Client: How does an antibody grip a patch that mixes greasy side chains, charged groups and exposed backbone? My target is a DUF2635 domain-containing protein from Enterobacterales.

Its sequence is: MSQITVKAAPGVRVPREENARRYITDDTEVQVESTSAYYLRQISAGDLLIVAPGKVSSSSVGTKTKTEVSDGQS

The starting antibody Fv is: VH: EVQLVESGGGLVQPGGSLRLSCEASEITLSNYAMNWVRQAPGKGLEWVSIIQNSDSTYYADSVKGRFTISRDNSKNTMYLQMNSLRAEDTAVYYCARGRSFVTIDFWGQGTLVTVSS VL: QSVLTQPPSVSAAPGQKVTISCSGSSSLLASGLVSWYQQLPGTAPKLLIYDDNKRPSGIPDRFSGSKSGTSATLGITGLQTGDEADYYCGTLDISRISGVFGGGTKLTVL

The predicted pose of the binder on its target:
């Protein structure tokens, strides 16, 4: 399994590994590499939750949305 | 003081079913990743299932298709429905609060399930 | 059989130091975080160490955790007879999307 789908825990936002100005939020499902130590640490800590494979958001959410910053509520 | 109290364990024949309950006090279960972990008599810990605070659920391979974890927020109670029980499911079942699959910071007292003819 | 390997038992005298190892594949230990649990006889487990090396409130600093490569280690100094317990490491097995525990280590304080 090379990729898994994640979202942030409620009220949490997690910087993306490839671009720290962009976040994974609690309403955005993102595919990440299952071999990424960065994302696995966030899953192990409970800041990212594993979800069933999302559909997708066209799988290029960050690419199309250049300036969007999402703030989850705590 | 936080408490997690399991109930519903007992003796059941192979192929039978049981539903375990875990009632929480002084915490809201839906804010946590809630786990079931079991321990066969004289053996080590075995992770069984999780319901994440997003309501996504996952199961150990040994129980997939037979066990279902759920939560009723109005009763602040988590459940484990166990169907098609086998002798190897005999264990004490712990309700366990965590942040994740890994960080399990509070455990109930356990309830014993015995699967025997 | 657990994919995390722990020695079945260790022993030491009161006041001494002991370490308990937890070994696994790099996919289990190098990328993930490790927790340690203490289970006193006849009781439920208790979280002892999380995030490889952090102690929850109430856990004395004579308990420590570390991780290097494919091995995690629990250290206990100043052993007390009350430390006689089973100790388990735990982590995420991402390939199965499941938690996993080591087989456990029985600590005897003689």

Consultant: It has to cover the nonpolar surface while leaving polar groups with partners or water. The structures and binding effects I describe are all predictions, with no experiment behind them. Antibody residues carry HC or LC for heavy or light chain, unprefixed residues are the target's, and numbering runs sequentially along each chain.

At the start, HC Y58, HC F101 and LC I97 surround I50 on a target strand, while HC Q52 hydrogen-bonds to its backbone and lies against L49. HC S100, HC V102 and several LC residues meet the helix spanning A37 to A45.

Client: What is the net effect on binding of HC F101I with LC S95A?

Consultant: A predicted net loss. HC F101 rests on I50, whereas LC S95 has no lasting contact. Removing the ring is a plausible cause, but the mutant cannot be placed reliably on the target, so its contacts are unknown.

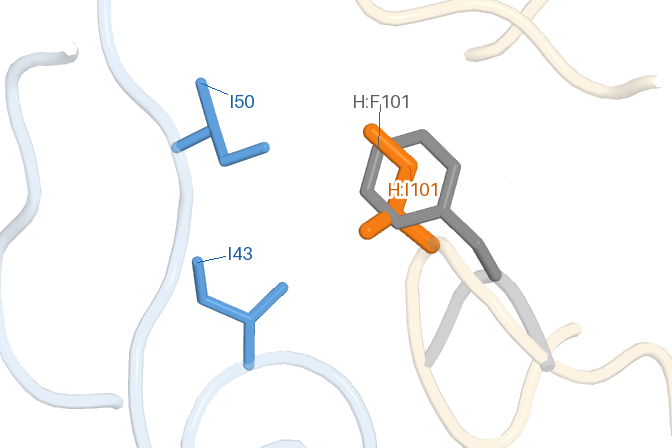
HC F101I is shown near I43 and I50, with the old side chain gray, the new one orange and target residues blue. The close-ups each come from a single predicted structure, whose polar contacts are dashed; a bond that most other predictions lack is treated as absent in the text.

Client: How do HC F101Y and LC L33N change affinity?

Consultant: They are expected to lower it sharply. One adds a hydroxyl to the ring beside I50, and the other puts an amide where leucine covers R41, S44 and A45. Burying polar groups may be costly, though there is no dependable pose to confirm this.

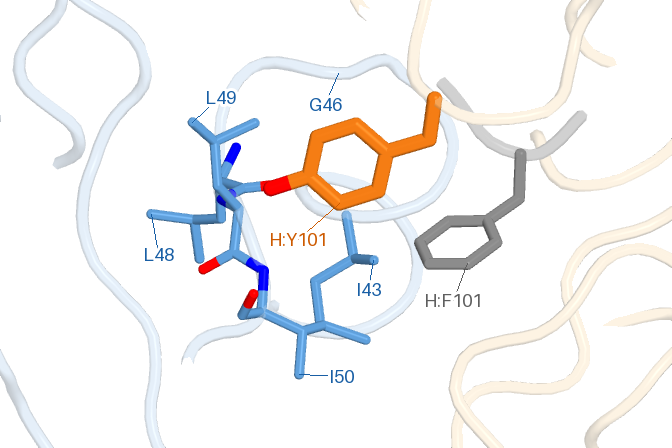
HC F101Y is overlaid on the earlier pose, among I43, G46, L48, L49 and I50.

Client: Which way does binding move with HC Q52S, HC S56G and LC S31V?

Consultant: Steeply downward in the prediction, with no trustworthy placement. Serine may be too short to keep the bond from HC Q52 to the I50 backbone. However, LC S31 touches A37 and L40, and glycine could loosen its loop, so the cause stays open.

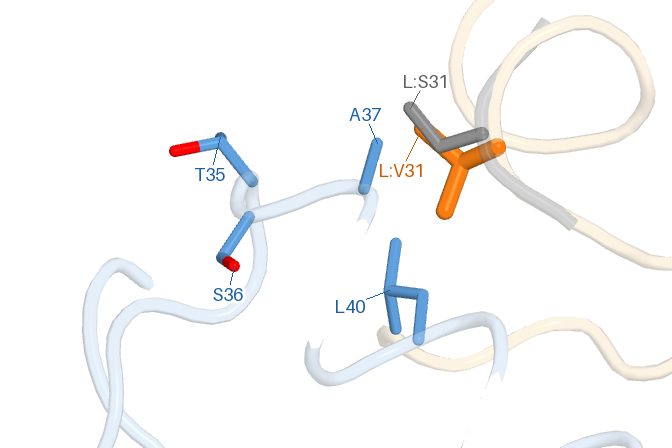
LC S31V is superimposed on the earlier pose beside T35, S36, A37 and L40.

Client: What is the net effect of LC L33I alone?

Consultant: Essentially none on predicted binding, so the starting design remains the current lead. Isoleucine keeps R41 and S44 but gives up A45, which suggests that this particular contact is worth little.

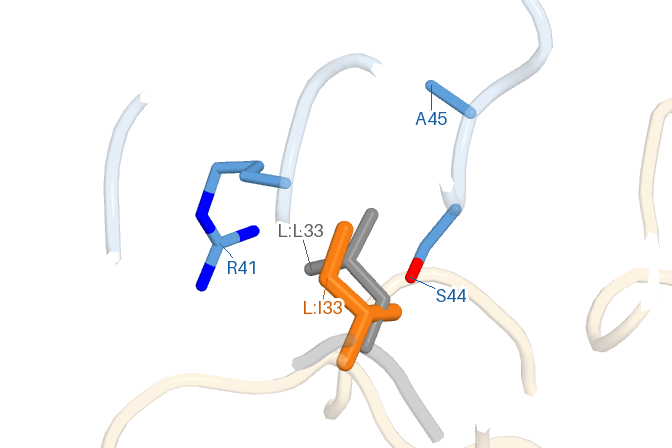
LC L33I appears with R41, S44 and A45.

Client: What do HC Y58F and LC L33E do to affinity?

Consultant: They are predicted to raise it, and this mutant becomes the current lead. The pose shifts, and HC F58, lacking the hydroxyl, gives up hydrogen bonds to the I50 and V51 backbone and lies against I50 and A52. LC E33 touches R41 and S44. Its negative charge may suit the arginine, although no salt bridge appears. Either mutation could supply the gain.

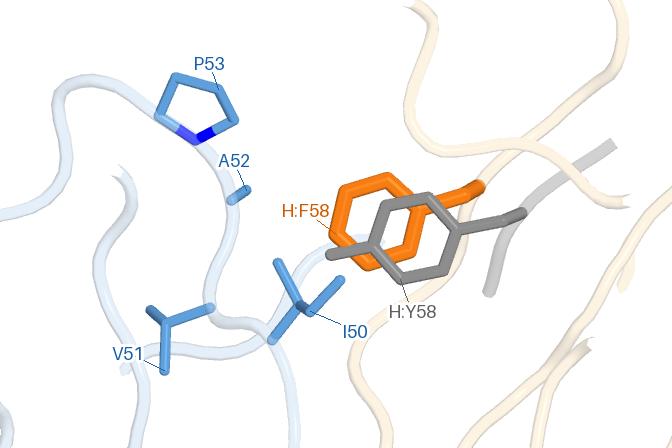
HC Y58F is drawn beside I50, V51, A52 and P53.

Client: In which direction does LC S31N take binding?

Consultant: Upward, as modelled, so it joins the current lead. In the shifted pose, the serine only grazes T35, A37 and L40. Asparagine hydrogen-bonds to the T35 backbone, so its longer polar reach probably explains the improvement.

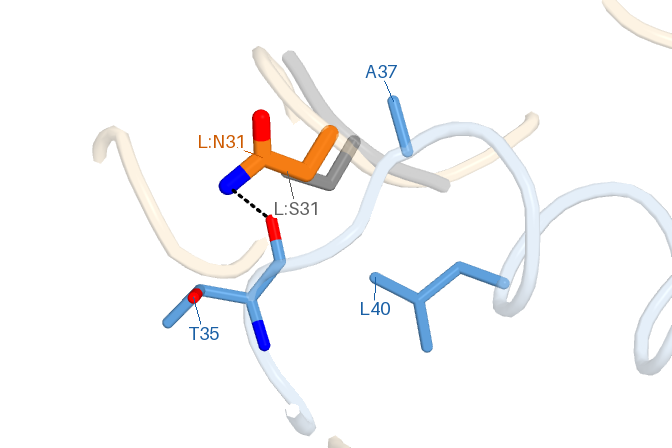
LC S31N sits near T35, A37 and L40.

Client: What is the net result of HC F58M, HC R99H and HC F101I?

Consultant: A large predicted loss of binding, with no reliable pose. Two rings on I50 go at once, along with the arginine touching A45. Aliphatic replacements may cover I50 poorly, but the three effects cannot be separated.

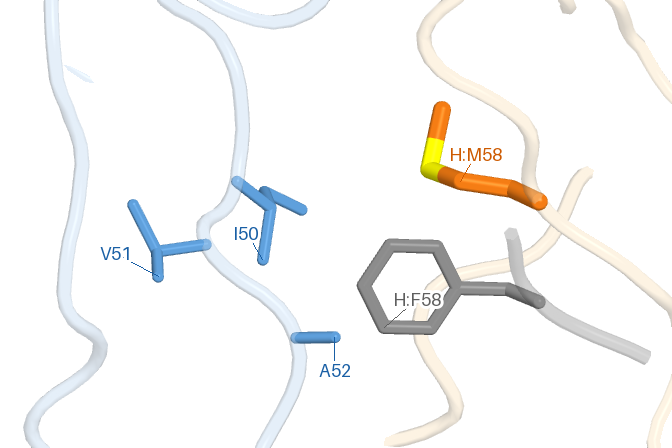
HC F58M is shown with I50, V51 and A52.

Client: How does affinity respond to LC N31D and LC I97E?

Consultant: Computed affinity falls heavily, and the mutant's placement is uncertain. Aspartate lacks the amide donor that LC N31 probably offers the T35 backbone. Glutamate brings charge to where LC I97 meets the nonpolar M1 and I50. Both are plausible penalties.

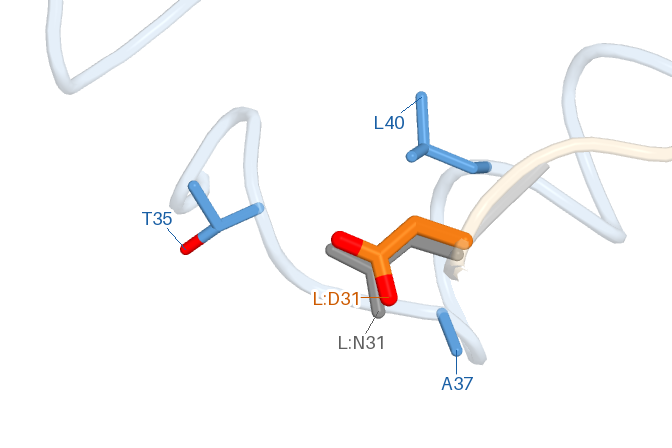
LC N31D is laid onto the earlier pose near T35, A37 and L40.

Client: Where does binding go with HC S56D, HC T57N and HC F101Y?

Consultant: Far downward, by prediction. Locally, HC D56 touches V51 and bonds to the A52 backbone, HC N57 brushes A52, and HC Y101 reaches I43 as well as I50. Elsewhere, HC R99 leaves A45, HC V102 leaves S44, and LC N31 loses its T35 bond. Those losses around the helix may outweigh the additions.

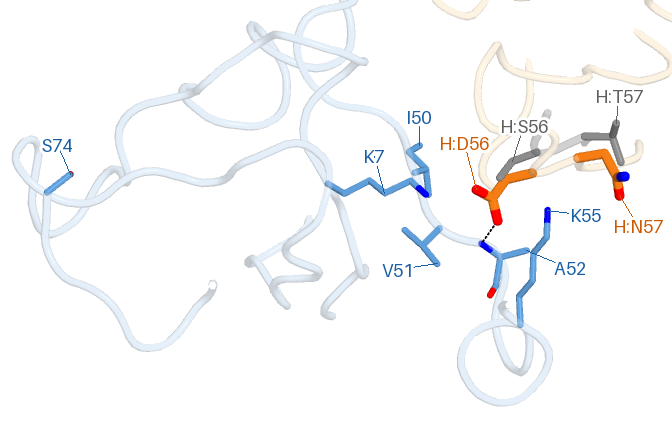
HC S56D and HC T57N appear with target residues including K7, I50, V51 and A52.

Client: On balance, what comes of HC S56F with LC I97W?

Consultant: A large loss in expected binding. HC S56 skims I50, V51 and A52, while LC I97 already fits against M1 and I50. Bulky rings may crowd these spots, but no credible pose emerges to show it.

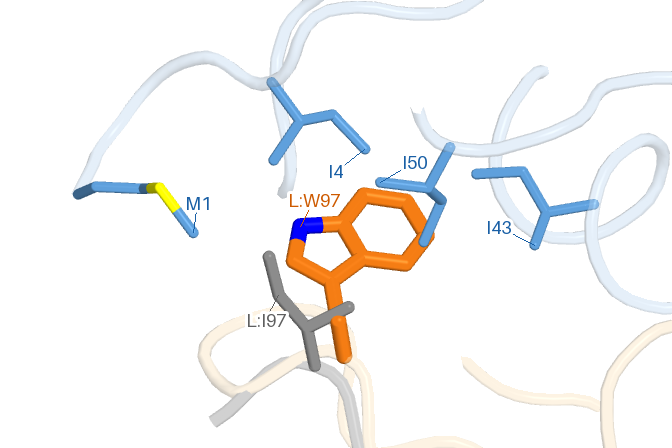
LC I97W is overlaid on the earlier pose with M1, I4, I43 and I50.

Client: How does HC S100G change affinity?

Consultant: It lowers the predicted affinity. The serine lies against S44 and hydrogen-bonds to its backbone, whereas glycine holds no stable contact. The pose moves, and LC N31 loses its T35 bond too. Because this mutation stands alone, it is good evidence that HC S100 helps position the antibody on the helix.

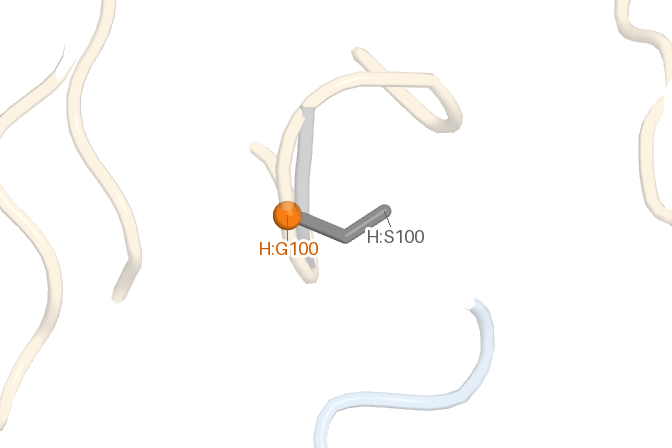
HC S100G is shown with the old binder laid onto the new pose and no target residue near enough to draw.

Client: Which way do HC A33F and HC S54D move binding?

Consultant: Upward in the model, and both enter the current lead. HC F33 reaches G46 and L49, where alanine has no consistent contact. HC D54 turns a glancing approach to K7 and L49 into close contact, including a salt bridge with K7. Nonpolar coverage and charge pairing could each help.

Other contacts rearrange as well. LC D51 bonds to S44, LC L92 meets I50 and LC N31 settles against T35, while HC N53 eases off L49, HC R99 off A45 and LC I94 off L40.

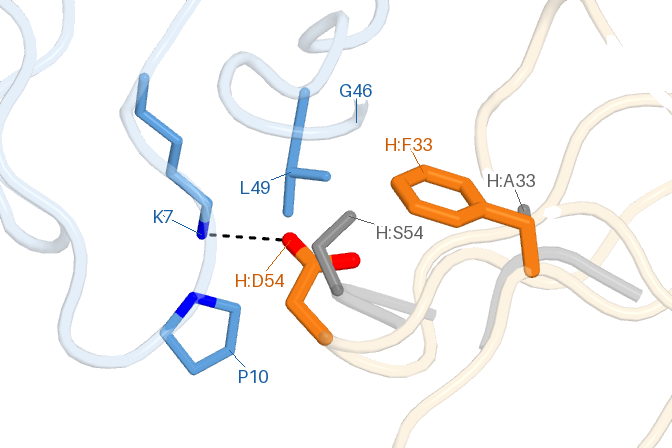
HC S54D and HC A33F are drawn with K7, P10, G46 and L49.

Client: What net effect does LC R96L have?

Consultant: No appreciable one on computed binding, so the current lead stays. Neither side chain engages the target steadily. HC R99 gains a bond to the S44 backbone and LC I94 regains L40, while LC L92 loses I50, and these changes may roughly cancel.

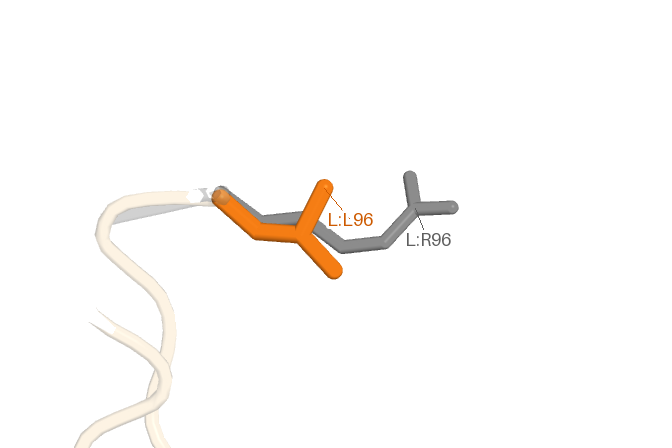
LC R96L is shown with no target residue within drawing range.

Client: What happens to affinity with HC N53D and LC L92I?

Consultant: It is predicted to drop greatly. HC D53 only brushes A9, P10 and L49, as asparagine does, while LC I92 keeps just a faint touch on I50 and the pose shifts. Charge near nonpolar residues or altered branching could hurt, but these small contact changes do not explain so large a drop.

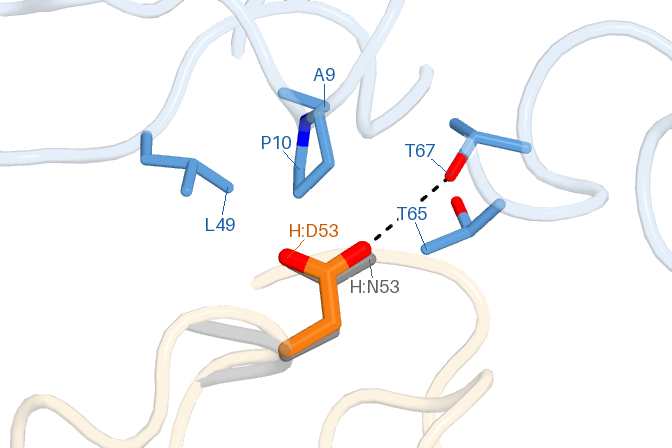
HC N53D appears near A9, P10 and L49, with the old binder laid onto the new pose.

Client: In which direction do HC D54Y and LC I94P send binding?

Consultant: Strongly downward, as computed. Tyrosine touches K7, P10 and L49 but cannot form the salt bridge. Proline keeps S34, trades I4 for L40 and may constrain its loop. HC Q52 also slips off L49. New contacts elsewhere, such as HC F58 on V51, apparently fail to compensate.

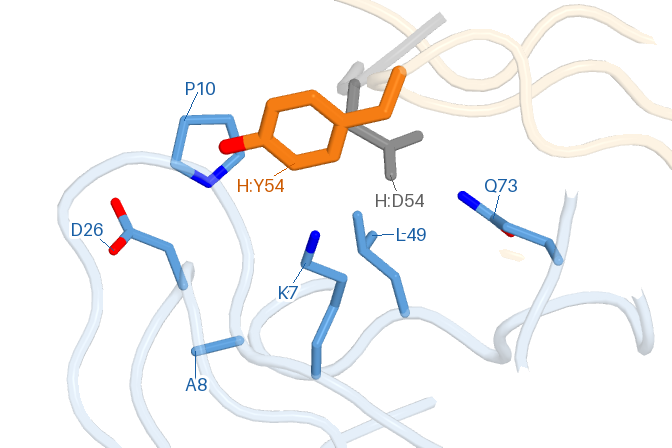
HC D54Y is shown among target residues including K7, A8, P10 and L49.

Client: What is the net outcome of HC F58Y with HC F101A?

Consultant: A severe predicted loss of binding, without a dependable pose. Both phenylalanines contact I50 in the current lead. HC Y58 is compatible with the starting interface, so I suspect the ring removed from HC F101, although the pairing cannot prove that.

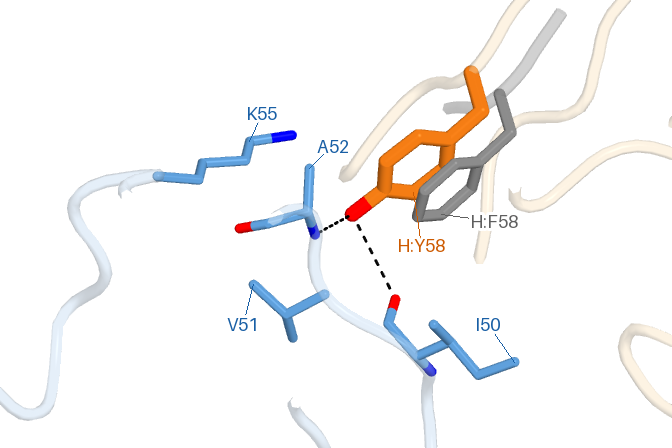
HC F58Y is drawn near I50, V51, A52 and K55.

Client: How do HC S56M and HC V102G affect affinity?

Consultant: They lower the modelled affinity substantially. Methionine lies against V51 and A52, where serine merely grazes I50, but glycine gives up the valine's contact with S44. The pose shifts, with LC L92 losing I50 and LC I94 gaining L40. Weaker support at the helix may again be responsible.

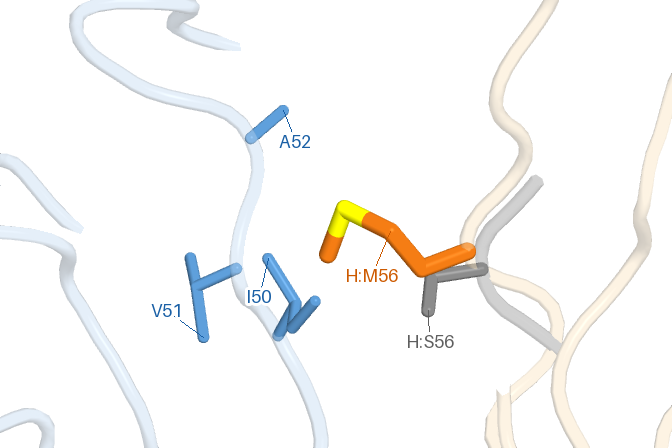
HC S56M appears beside I50, V51 and A52.

Client: Which way does binding go with HC N53Q, HC T57I and LC G99L?

Consultant: Upward in the prediction, making this the current lead. Glutamine, one carbon longer than asparagine, turns a light touch into packing against P10 and L49. HC I57 only skims A52, and LC L99 makes no steady contact. HC F58 adds V51 and LC I94 adds L40, while LC N31 no longer presses on T35, LC D51 loses its S44 bond and LC L92 leaves I50. Glutamine offers the most direct explanation, but its partners may act indirectly.

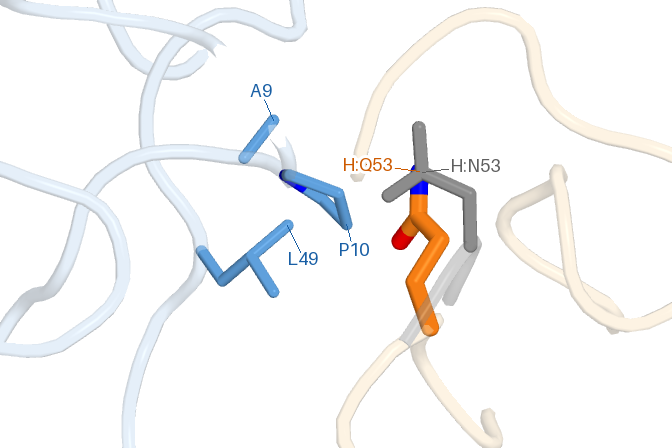
HC N53Q is shown with A9, P10 and L49.

Client: Which design is best overall?

Consultant: That one, with a confidently modelled interface and far better predicted binding than the start. It carries HC A33F, HC N53Q, HC S54D, HC T57I, HC Y58F, LC S31N, LC L33E and LC G99L.

Its sequence is: VH: EVQLVESGGGLVQPGGSLRLSCEASEITLSNYFMNWVRQAPGKGLEWVSIIQQDDSIFYADSVKGRFTISRDNSKNTMYLQMNSLRAEDTAVYYCARGRSFVTIDFWGQGTLVTVSS VL: QSVLTQPPSVSAAPGQKVTISCSGSSSLLANGEVSWYQQLPGTAPKLLIYDDNKRPSGIPDRFSGSKSGTSATLGITGLQTGDEADYYCGTLDISRISLVFGGGTKLTVL

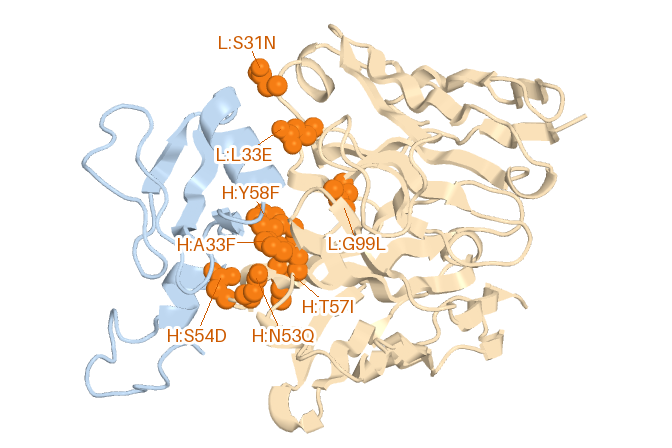
The whole final complex shows the target in pale blue and the binder in pale orange, with side chains that differ from the start as orange spheres.

Client: So what does this target want from a binder?

Consultant: The predictions favor nonpolar cover for the strand, with HC F58, HC F101 and LC I97 around I50 and HC F33 on L49. HC Q53 extends that cover to P10, and LC I94 lies on I4 and L40. They also favor well-placed polar partners: an acid at HC D54 for K7, amides at HC Q52 and LC N31 for the I50 and T35 backbones, and a small polar residue at HC S100 for the S44 backbone, with HC V102 and LC E33 alongside.

They disfavor glycine at HC S100 or HC V102, replacing HC F101 or HC S56, putting charge or bulk at LC I97, and giving up the K7 salt bridge. Apart from HC S100G, those warnings rest on combined mutations, so they are less certain. Overall, the predictions favor holding the strand and helix together over adding contacts on one at the expense of the other.